# Side-chain swaps in a minibinder against a *Flavihumibacter solisilvae* protein

The target is the Activator of Hsp90 ATPase homologue 1/2-like C-terminal domain-containing protein: MSRFMFAETTIIIHAERGRVWDILVSPDYIRSWDDLPKDFNESRLEMGTEIKWTIEPDKFTTLTVTAWEPEQYLQQSLYVSTWEKLPSPGDIAYHYILKDNGTTTLLSIRVGDFSLLSNGESFYEASVEFADRAAQKIKELAEA

The starting binder has 68 residues: SRAKREARAVFELLARIIAGLYEKAVERAIERNGTPELNEEDWREYMREVEDIILFMGPELQRAARLL

Structure prediction before any mutation:
């Protein structure tokens, strides 16, 4: 039986969606809650932005913005160069979903679907830890 | 310090994931070959899985290493 495999966390942030969105898409903030390559020089994420970490020419990881709905939804498709096949956009991705919750913002982070990978459980396990830490750091930045 | 505890947690997570991958490799070896001993192909498959996750976690691992 096939089952979807997403690492997911949902957290309430006491800040407006616009503040949370800026933290998600601004490189200066992203460096606080995630990571960016030293040579990443974009002023802001936007549709189509690619973030690439290269160890060797054929060993790299990318995140590419493949869905962009300001203050509502950010999708970054994941590719690890050692994967045998390139997944379709959005098939294996980081999803950041923002909803109004009265005067606060509900942030959901979902990472997957790792069931599409033969070794997806290890990616899932690592992503559970990432999603929890990232959500907490984003909350701290937004509420500061 | 909190930063050092968080950095250690990243390496501990990696260690747990690698250990889990080894356990699955042993399970596959038993199913395929009737023995918990990994043959050359089993080792190659396991090492590729380890490489995949290290590559995926690479940025976080590099940051953690600098803090320790």
């Amino acid at each position: 039986m096939s089952r979807f495999m997403f690492a997911e966390t949902t957290i309430i942030i006491h800040a407006e969606r616009g503040r949370v969105w800026d933290i998600l898409v601004s490189p200066d903030y992203i460096r606080s809650w995630d990571d960016l390559p030293k040579d990443f020089n974009e002023s802001r994420l936007e549709m189509g932005t690619e973030i690439k970490w290269t160890i060797e020419p054929d060993k790299f990881t990318t995140l590419t913005v493949t869905a962009w709905e300001p203050e509502q939804y950010l999708q970054q498709s994941l590719y690890v160069s050692t994967w045998e096949k390139l997944p379709s956009p959005g098939d294996i991705a980081y999803h950041y979903i923002l909803k109004d919750n009265g005067t606060t913002t509900l942030l959901s982070i979902r990472v997957g679907d790792f069931s599409l990978l033969s070794n997806g459980e290890s990616f899932y396990e690592a992503s559970v830890e990432f999603a929890d830490r990232a959500a907490q750091k984003i909350k701290e930045l937004a509420e500061a | 310090s909190r930063a050092k505890r968080e950095a250690r947690a990243v390496f501990e997570l990696l260690a747990r994931i690698i250990a889990g991958l080894y356990e699955k490799a042993v399970e596959r070896a038993i199913e395929r070959n009737g023995t918990p001993e990994l043959n050359e192909e089993d080792w190659r498959e396991y090492m590729r899985e380890v490489e995949d996750i290290i590559l995926f976690m690479g940025p976080e691992l590099q940051r953690a290493a600098r803090l320790l």

The site centres on a hydrophobic pocket lined by target L78, V80, Y94, F123 and A126. Target W53, I55 and K59 lie beside it on strands, D34, D35 and T82 on loops, and S122, E125, E129 and R133 along a helix. Binder helix 2 makes most of the contacts, while helix 1 lies against the target helix. All structures and effects described here are computed, and none rests on a binding measurement.

## The central pocket and its rim

The first round tests L to A at position 55. This swap is predicted to leave a far weaker binder. In helix 2, L55 rests against target I55, K59, F60 and V80, with a backbone hydrogen bond to target T61. Alanine only grazes target I55 and T61, suggesting that this spot needs more nonpolar bulk. The starting design remains the baseline, the best design so far, on which each swap is made.

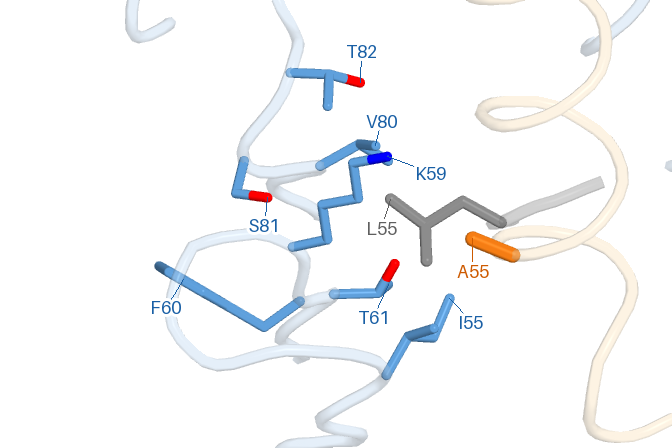
L to A at position 55, with the old side chain gray, the new one orange and target residues, including I55, K59, F60 and V80, blue. Throughout, dashed lines are the polar contacts of just the one model drawn; the discussion ignores those that don't recur across predictions.

For D to Y at position 52, predicted binding suffers greatly. The aspartate hydrogen-bonds to target T82 and lies against target F123. The tyrosine variant cannot be placed reliably, so crowding by the ring is only a conjecture.

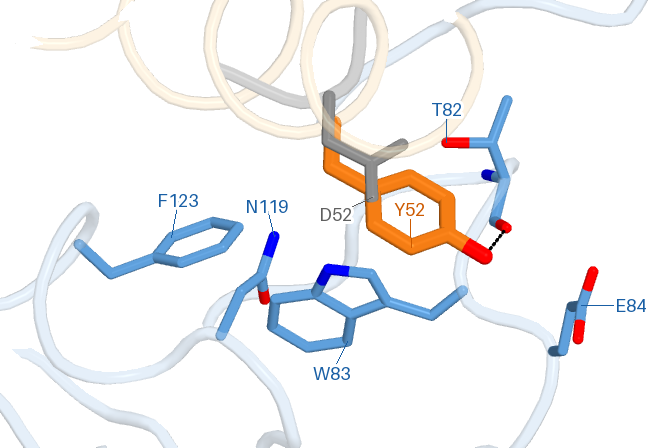
D to Y at position 52, with target T82, W83 and F123.

With F to L at position 56, the modelled binder appears to bind much less tightly. F56 reaches target L78, V80, Y94, F123 and A126, whereas leucine keeps only L78 and F123 and probably underfills the pocket. Binder R63 also comes close to the like charge of target R133.

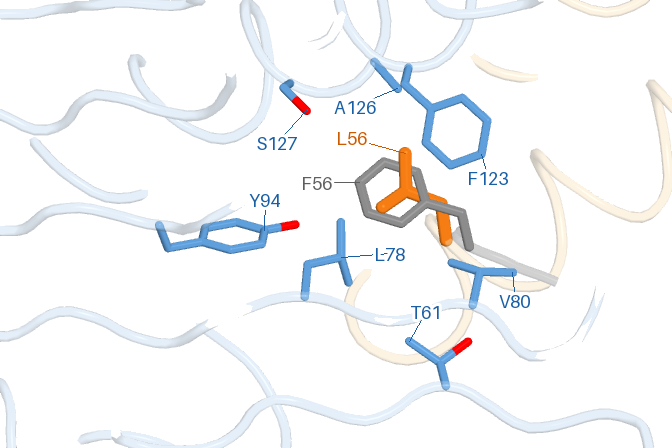
F to L at position 56, with target L78, V80, Y94 and F123.

If I to N at position 53 and F to W at position 56 go ahead together, the baseline is expected to be by far the better binder. I53 normally covers target S122 and F123, beside the pocket that holds binder F56. The variant yields no dependable arrangement on the target; tryptophan may be too large, but neither swap can be singled out.

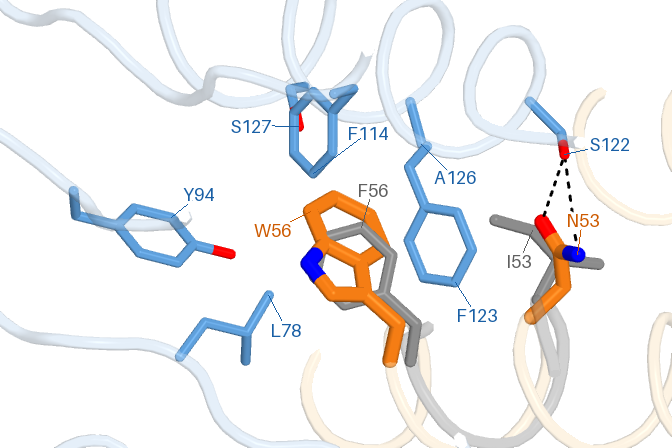
I to N at position 53 and F to W at position 56, with target L78, Y94, S122 and F123.

Grafting D to T at position 52 and L to Y at position 55 onto the baseline loosens its predicted grip. Threonine keeps the hydrogen bond to target T82 and adds contact with target W83. Tyrosine reaches target T82 but gives up target F60, V80 and T61. Binder K24 also loses its salt bridge to target E121, and binder F56 leaves target Y94. A poorer fit at position 55 is plausible, though not isolated.

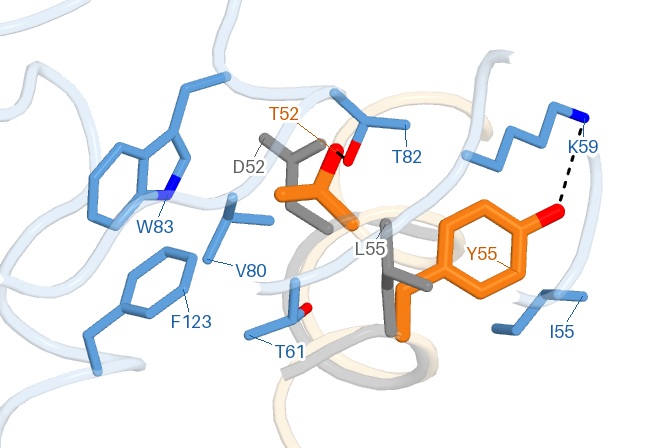
D to T at position 52 and L to Y at position 55, with target I55, K59, T82 and W83.

Once I to M at position 17 and D to E at position 52 are made, the computed grip is far looser. In helix 1, methionine retains target S122 and A126 but loses E125. Glutamate keeps the hydrogen bond to target T82 and adds one to target N119. These contacts do not explain so large a decline.

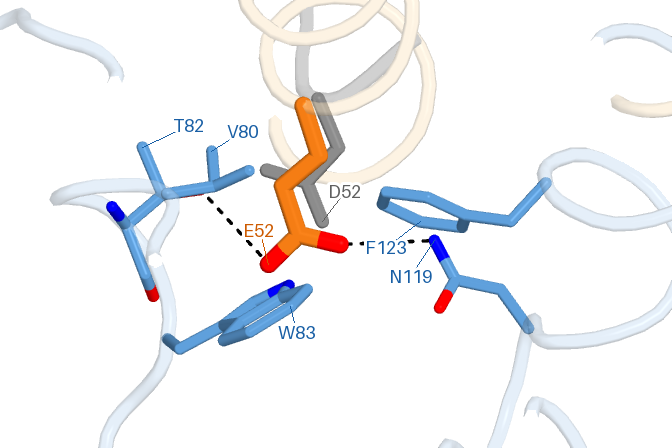
D to E at position 52, with target T82, W83, N119 and F123.

## The flanking loop, strands and helix

Swapping R to H at position 63 is predicted to leave an about equally good binder. The arginine, late in helix 2, hydrogen-bonds to the backbone of target D34, while histidine finds no lasting partner. That bond seems to contribute little here, and the baseline keeps R63.

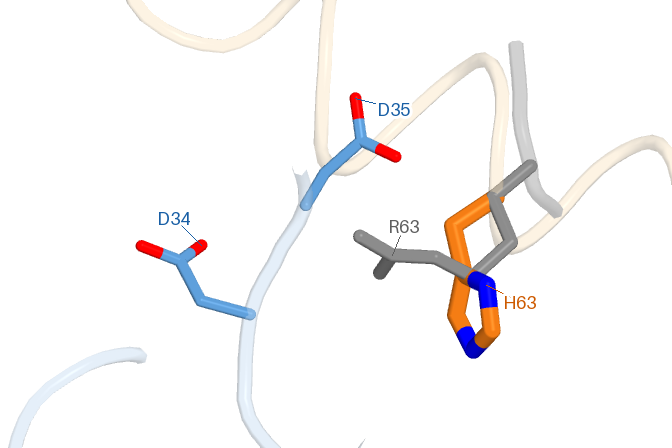
R to H at position 63, with target D34 and D35.

For I to K at position 17 together with P to G at position 59, modelled binding suffers severely. I17 lies along target S122, E125 and A126, and P59 meets target D35 and W53. The variant has no trustworthy placement. Either a charge at position 17 or a more flexible backbone at position 59 could be responsible.

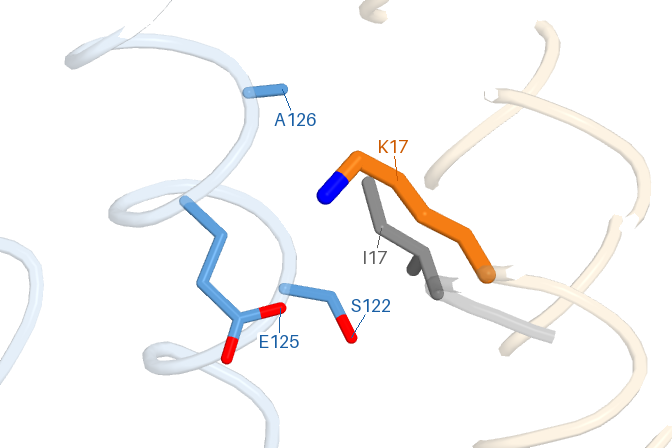
I to K at position 17, with target S122, E125 and A126.

With E to L at position 51, the binder appears in the prediction to bind less tightly. E51, in helix 2, forms a salt bridge with target K59. Leucine still touches that lysine and also reaches target T82, but this apparently does not make up for the lost charge pair.

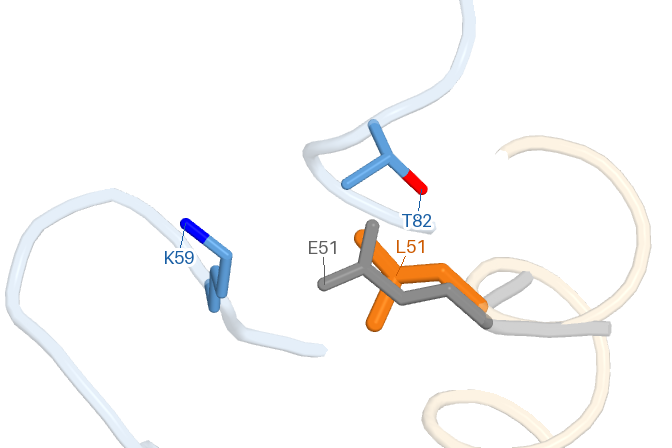
E to L at position 51, with target K59 and T82.

If I to Q at position 53 and E to M at position 60 go ahead, the baseline is predicted to be outperformed as a binder. Glutamine preserves the contacts with target S122 and F123 and adds hydrogen bonds to the serine's side chain and backbone. Methionine trades a salt bridge with target R133 for contact with target E129 and F130, probably extending the nonpolar interface. Nearby, binder F56 exchanges target Y94 for F114. The credit cannot be divided, and both swaps enter the baseline.

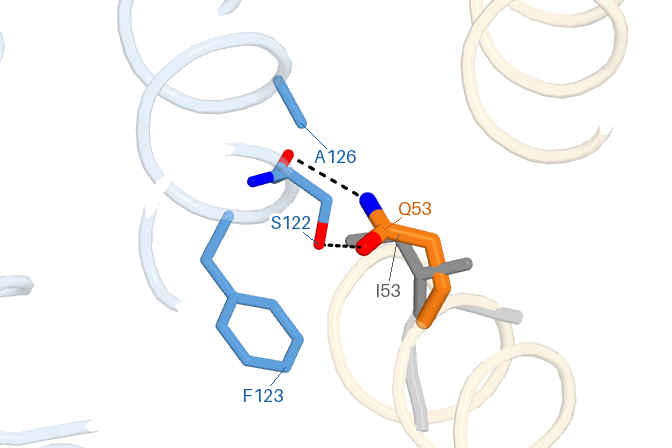
I to Q at position 53, with target S122, F123 and A126.

Grafting Q to R at position 62 onto this baseline improves its computed grip. The glutamine only brushes target D35, whereas arginine forms a salt bridge with it and lies against target W53. A long cationic side chain seems well matched to an acid beside an aromatic ring. Although binder L55 loses touch with target I55, R62 is carried forward.

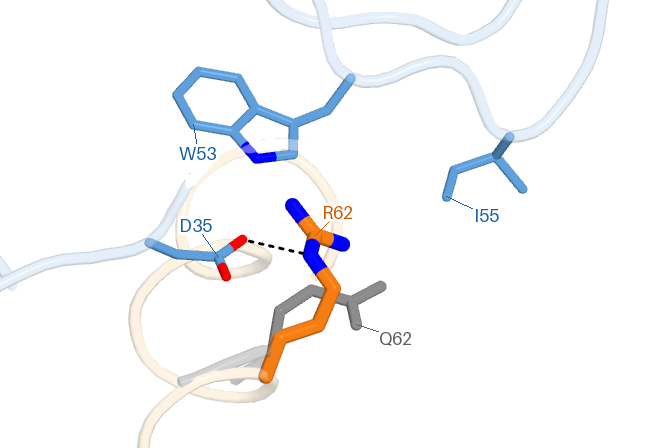
Q to R at position 62, with target D35, W53 and I55.

## The target-facing sides of both binder helices

Once L to Y at position 21 and L to G at position 55 are made, the binder is expected to grip far more loosely. In helix 1, tyrosine turns a glancing approach to target S122 into contact with target N119 and S122. Glycine abandons target K59, F60, V80 and T82, and binder Q53 loses a hydrogen bond to target S122. The earlier alanine round points to position 55 as the likely cause, although the effect of Y21 alone is unknown.

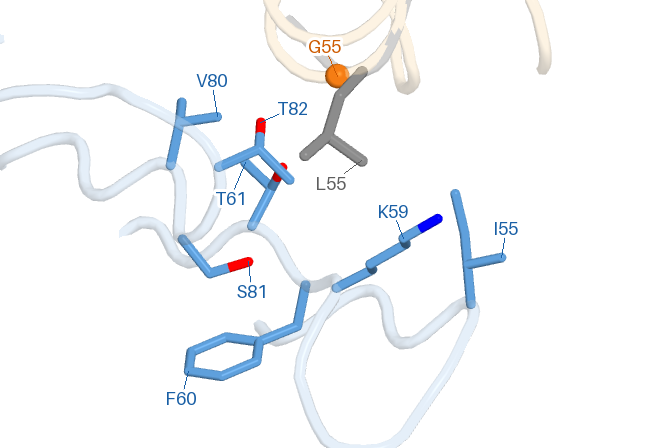
L to G at position 55, with target K59, F60, V80 and T82.

Swapping G to L at position 58 is predicted to leave a stronger binder. The glycine makes no persistent contact, while leucine settles against target W53 and I55, presumably covering exposed hydrophobic surface. Leucine also favors a helix more than glycine does. Elsewhere, binder L55 regains target I55, binder F56 meets target V80, and binder R48 touches target E84. L58 joins the baseline.

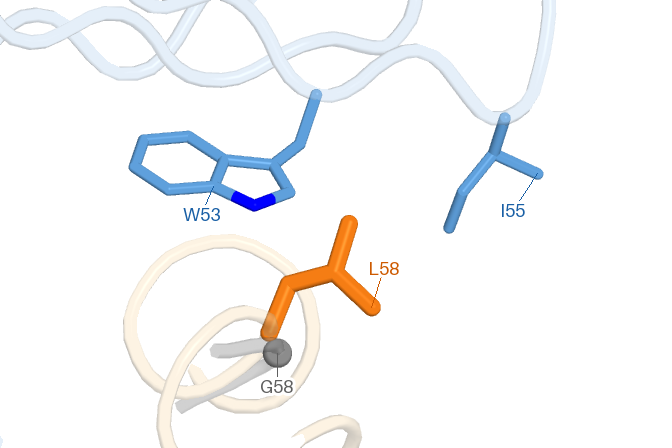
G to L at position 58, with target W53 and I55.

For Q to K at position 53, computed binding suffers greatly. Lysine still contacts target S122 and F123 and hydrogen-bonds to the serine's side chain, but the bond to its backbone is gone. Binder R48 also loses a salt bridge with target E84. The cost of partly burying a charge may add to these losses.

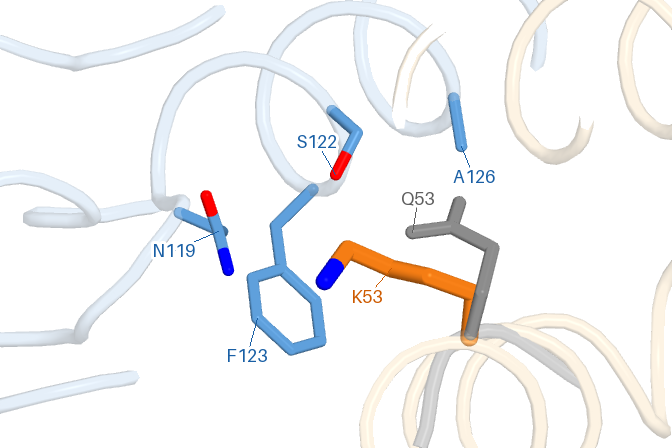
Q to K at position 53, with target N119, S122 and F123.

With R to H at position 16, the modelled binder appears to bind about as tightly. The arginine in helix 1 has no regular partner, whereas histidine hydrogen-bonds to target E125. Such a bond may gain little because it competes with water, and the baseline keeps R16.

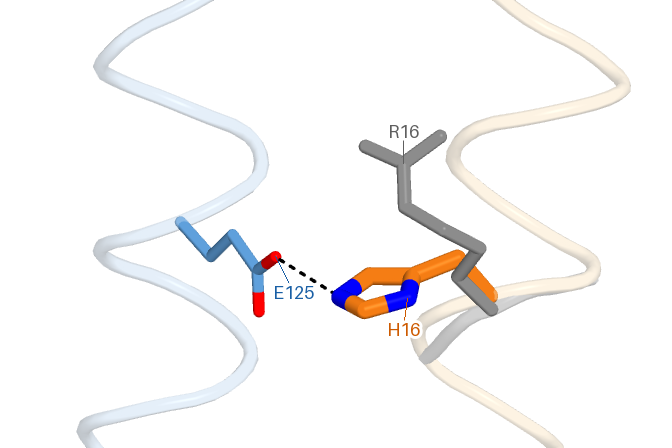
R to H at position 16, with target E125.

If F to R at position 56 and R to Y at position 63 go ahead, the baseline is predicted to be much the better binder. R56 hydrogen-bonds to target Y94 and S127 but loses target V80, F114 and A126. Y63 preserves the contacts that R63 now makes with target S32, W33 and D34, and adds target R133. A charge in the hydrophobic pocket is the likelier cause, though the round does not separate the swaps.

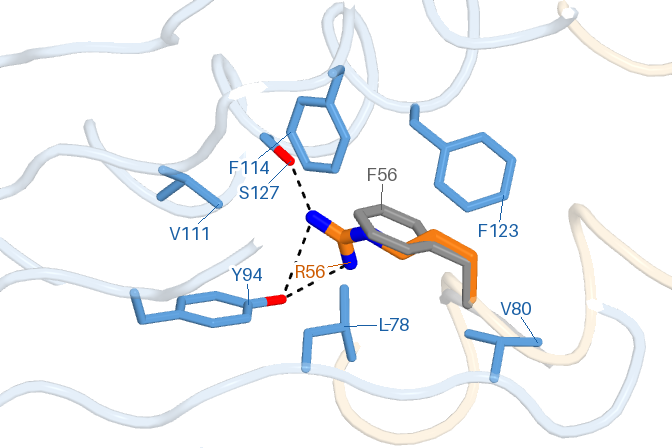
F to R at position 56, with target L78, Y94, F123 and S127.

## The whole interface

The best design overall has this sequence: SRAKREARAVFELLARIIAGLYEKAVERAIERNGTPELNEEDWREYMREVEDQILFMLPMLRRAARLL

It carries I to Q at position 53, G to L at position 58, E to M at position 60 and Q to R at position 62, and is predicted to bind far better than the start.

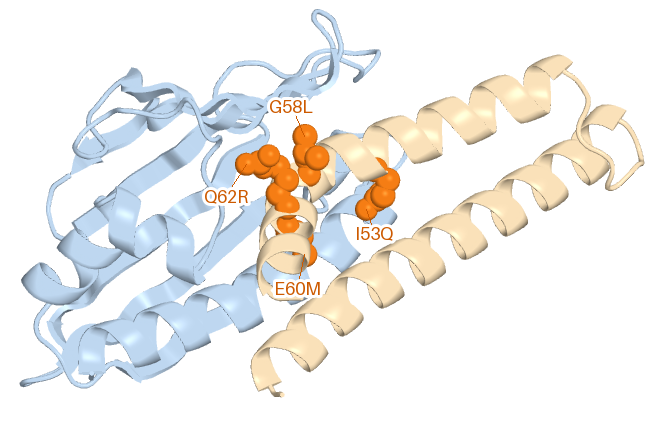
The final complex, with the target pale blue, the binder pale orange and side chains that differ from the start as orange spheres.

The predictions favor a binder whose helix 2 places phenylalanine at position 56 in the hydrophobic pocket and leucines at positions 55 and 58 against the neighboring strands. Around this core they favor matched polar groups: E51 opposite target K59, D52 at target T82, and R62 at target D35 and W53. Glutamine at position 53 and methionine at position 60 are favored as a pair, while positions 16 and 63 accept histidine with little effect.

The predictions argue against shrinking the side chains at positions 55 and 56, placing tyrosine at position 52 or lysine at position 53, and removing the charge at position 51. Less certainly, because the swaps come paired with others, they also argue against tryptophan or arginine in the pocket.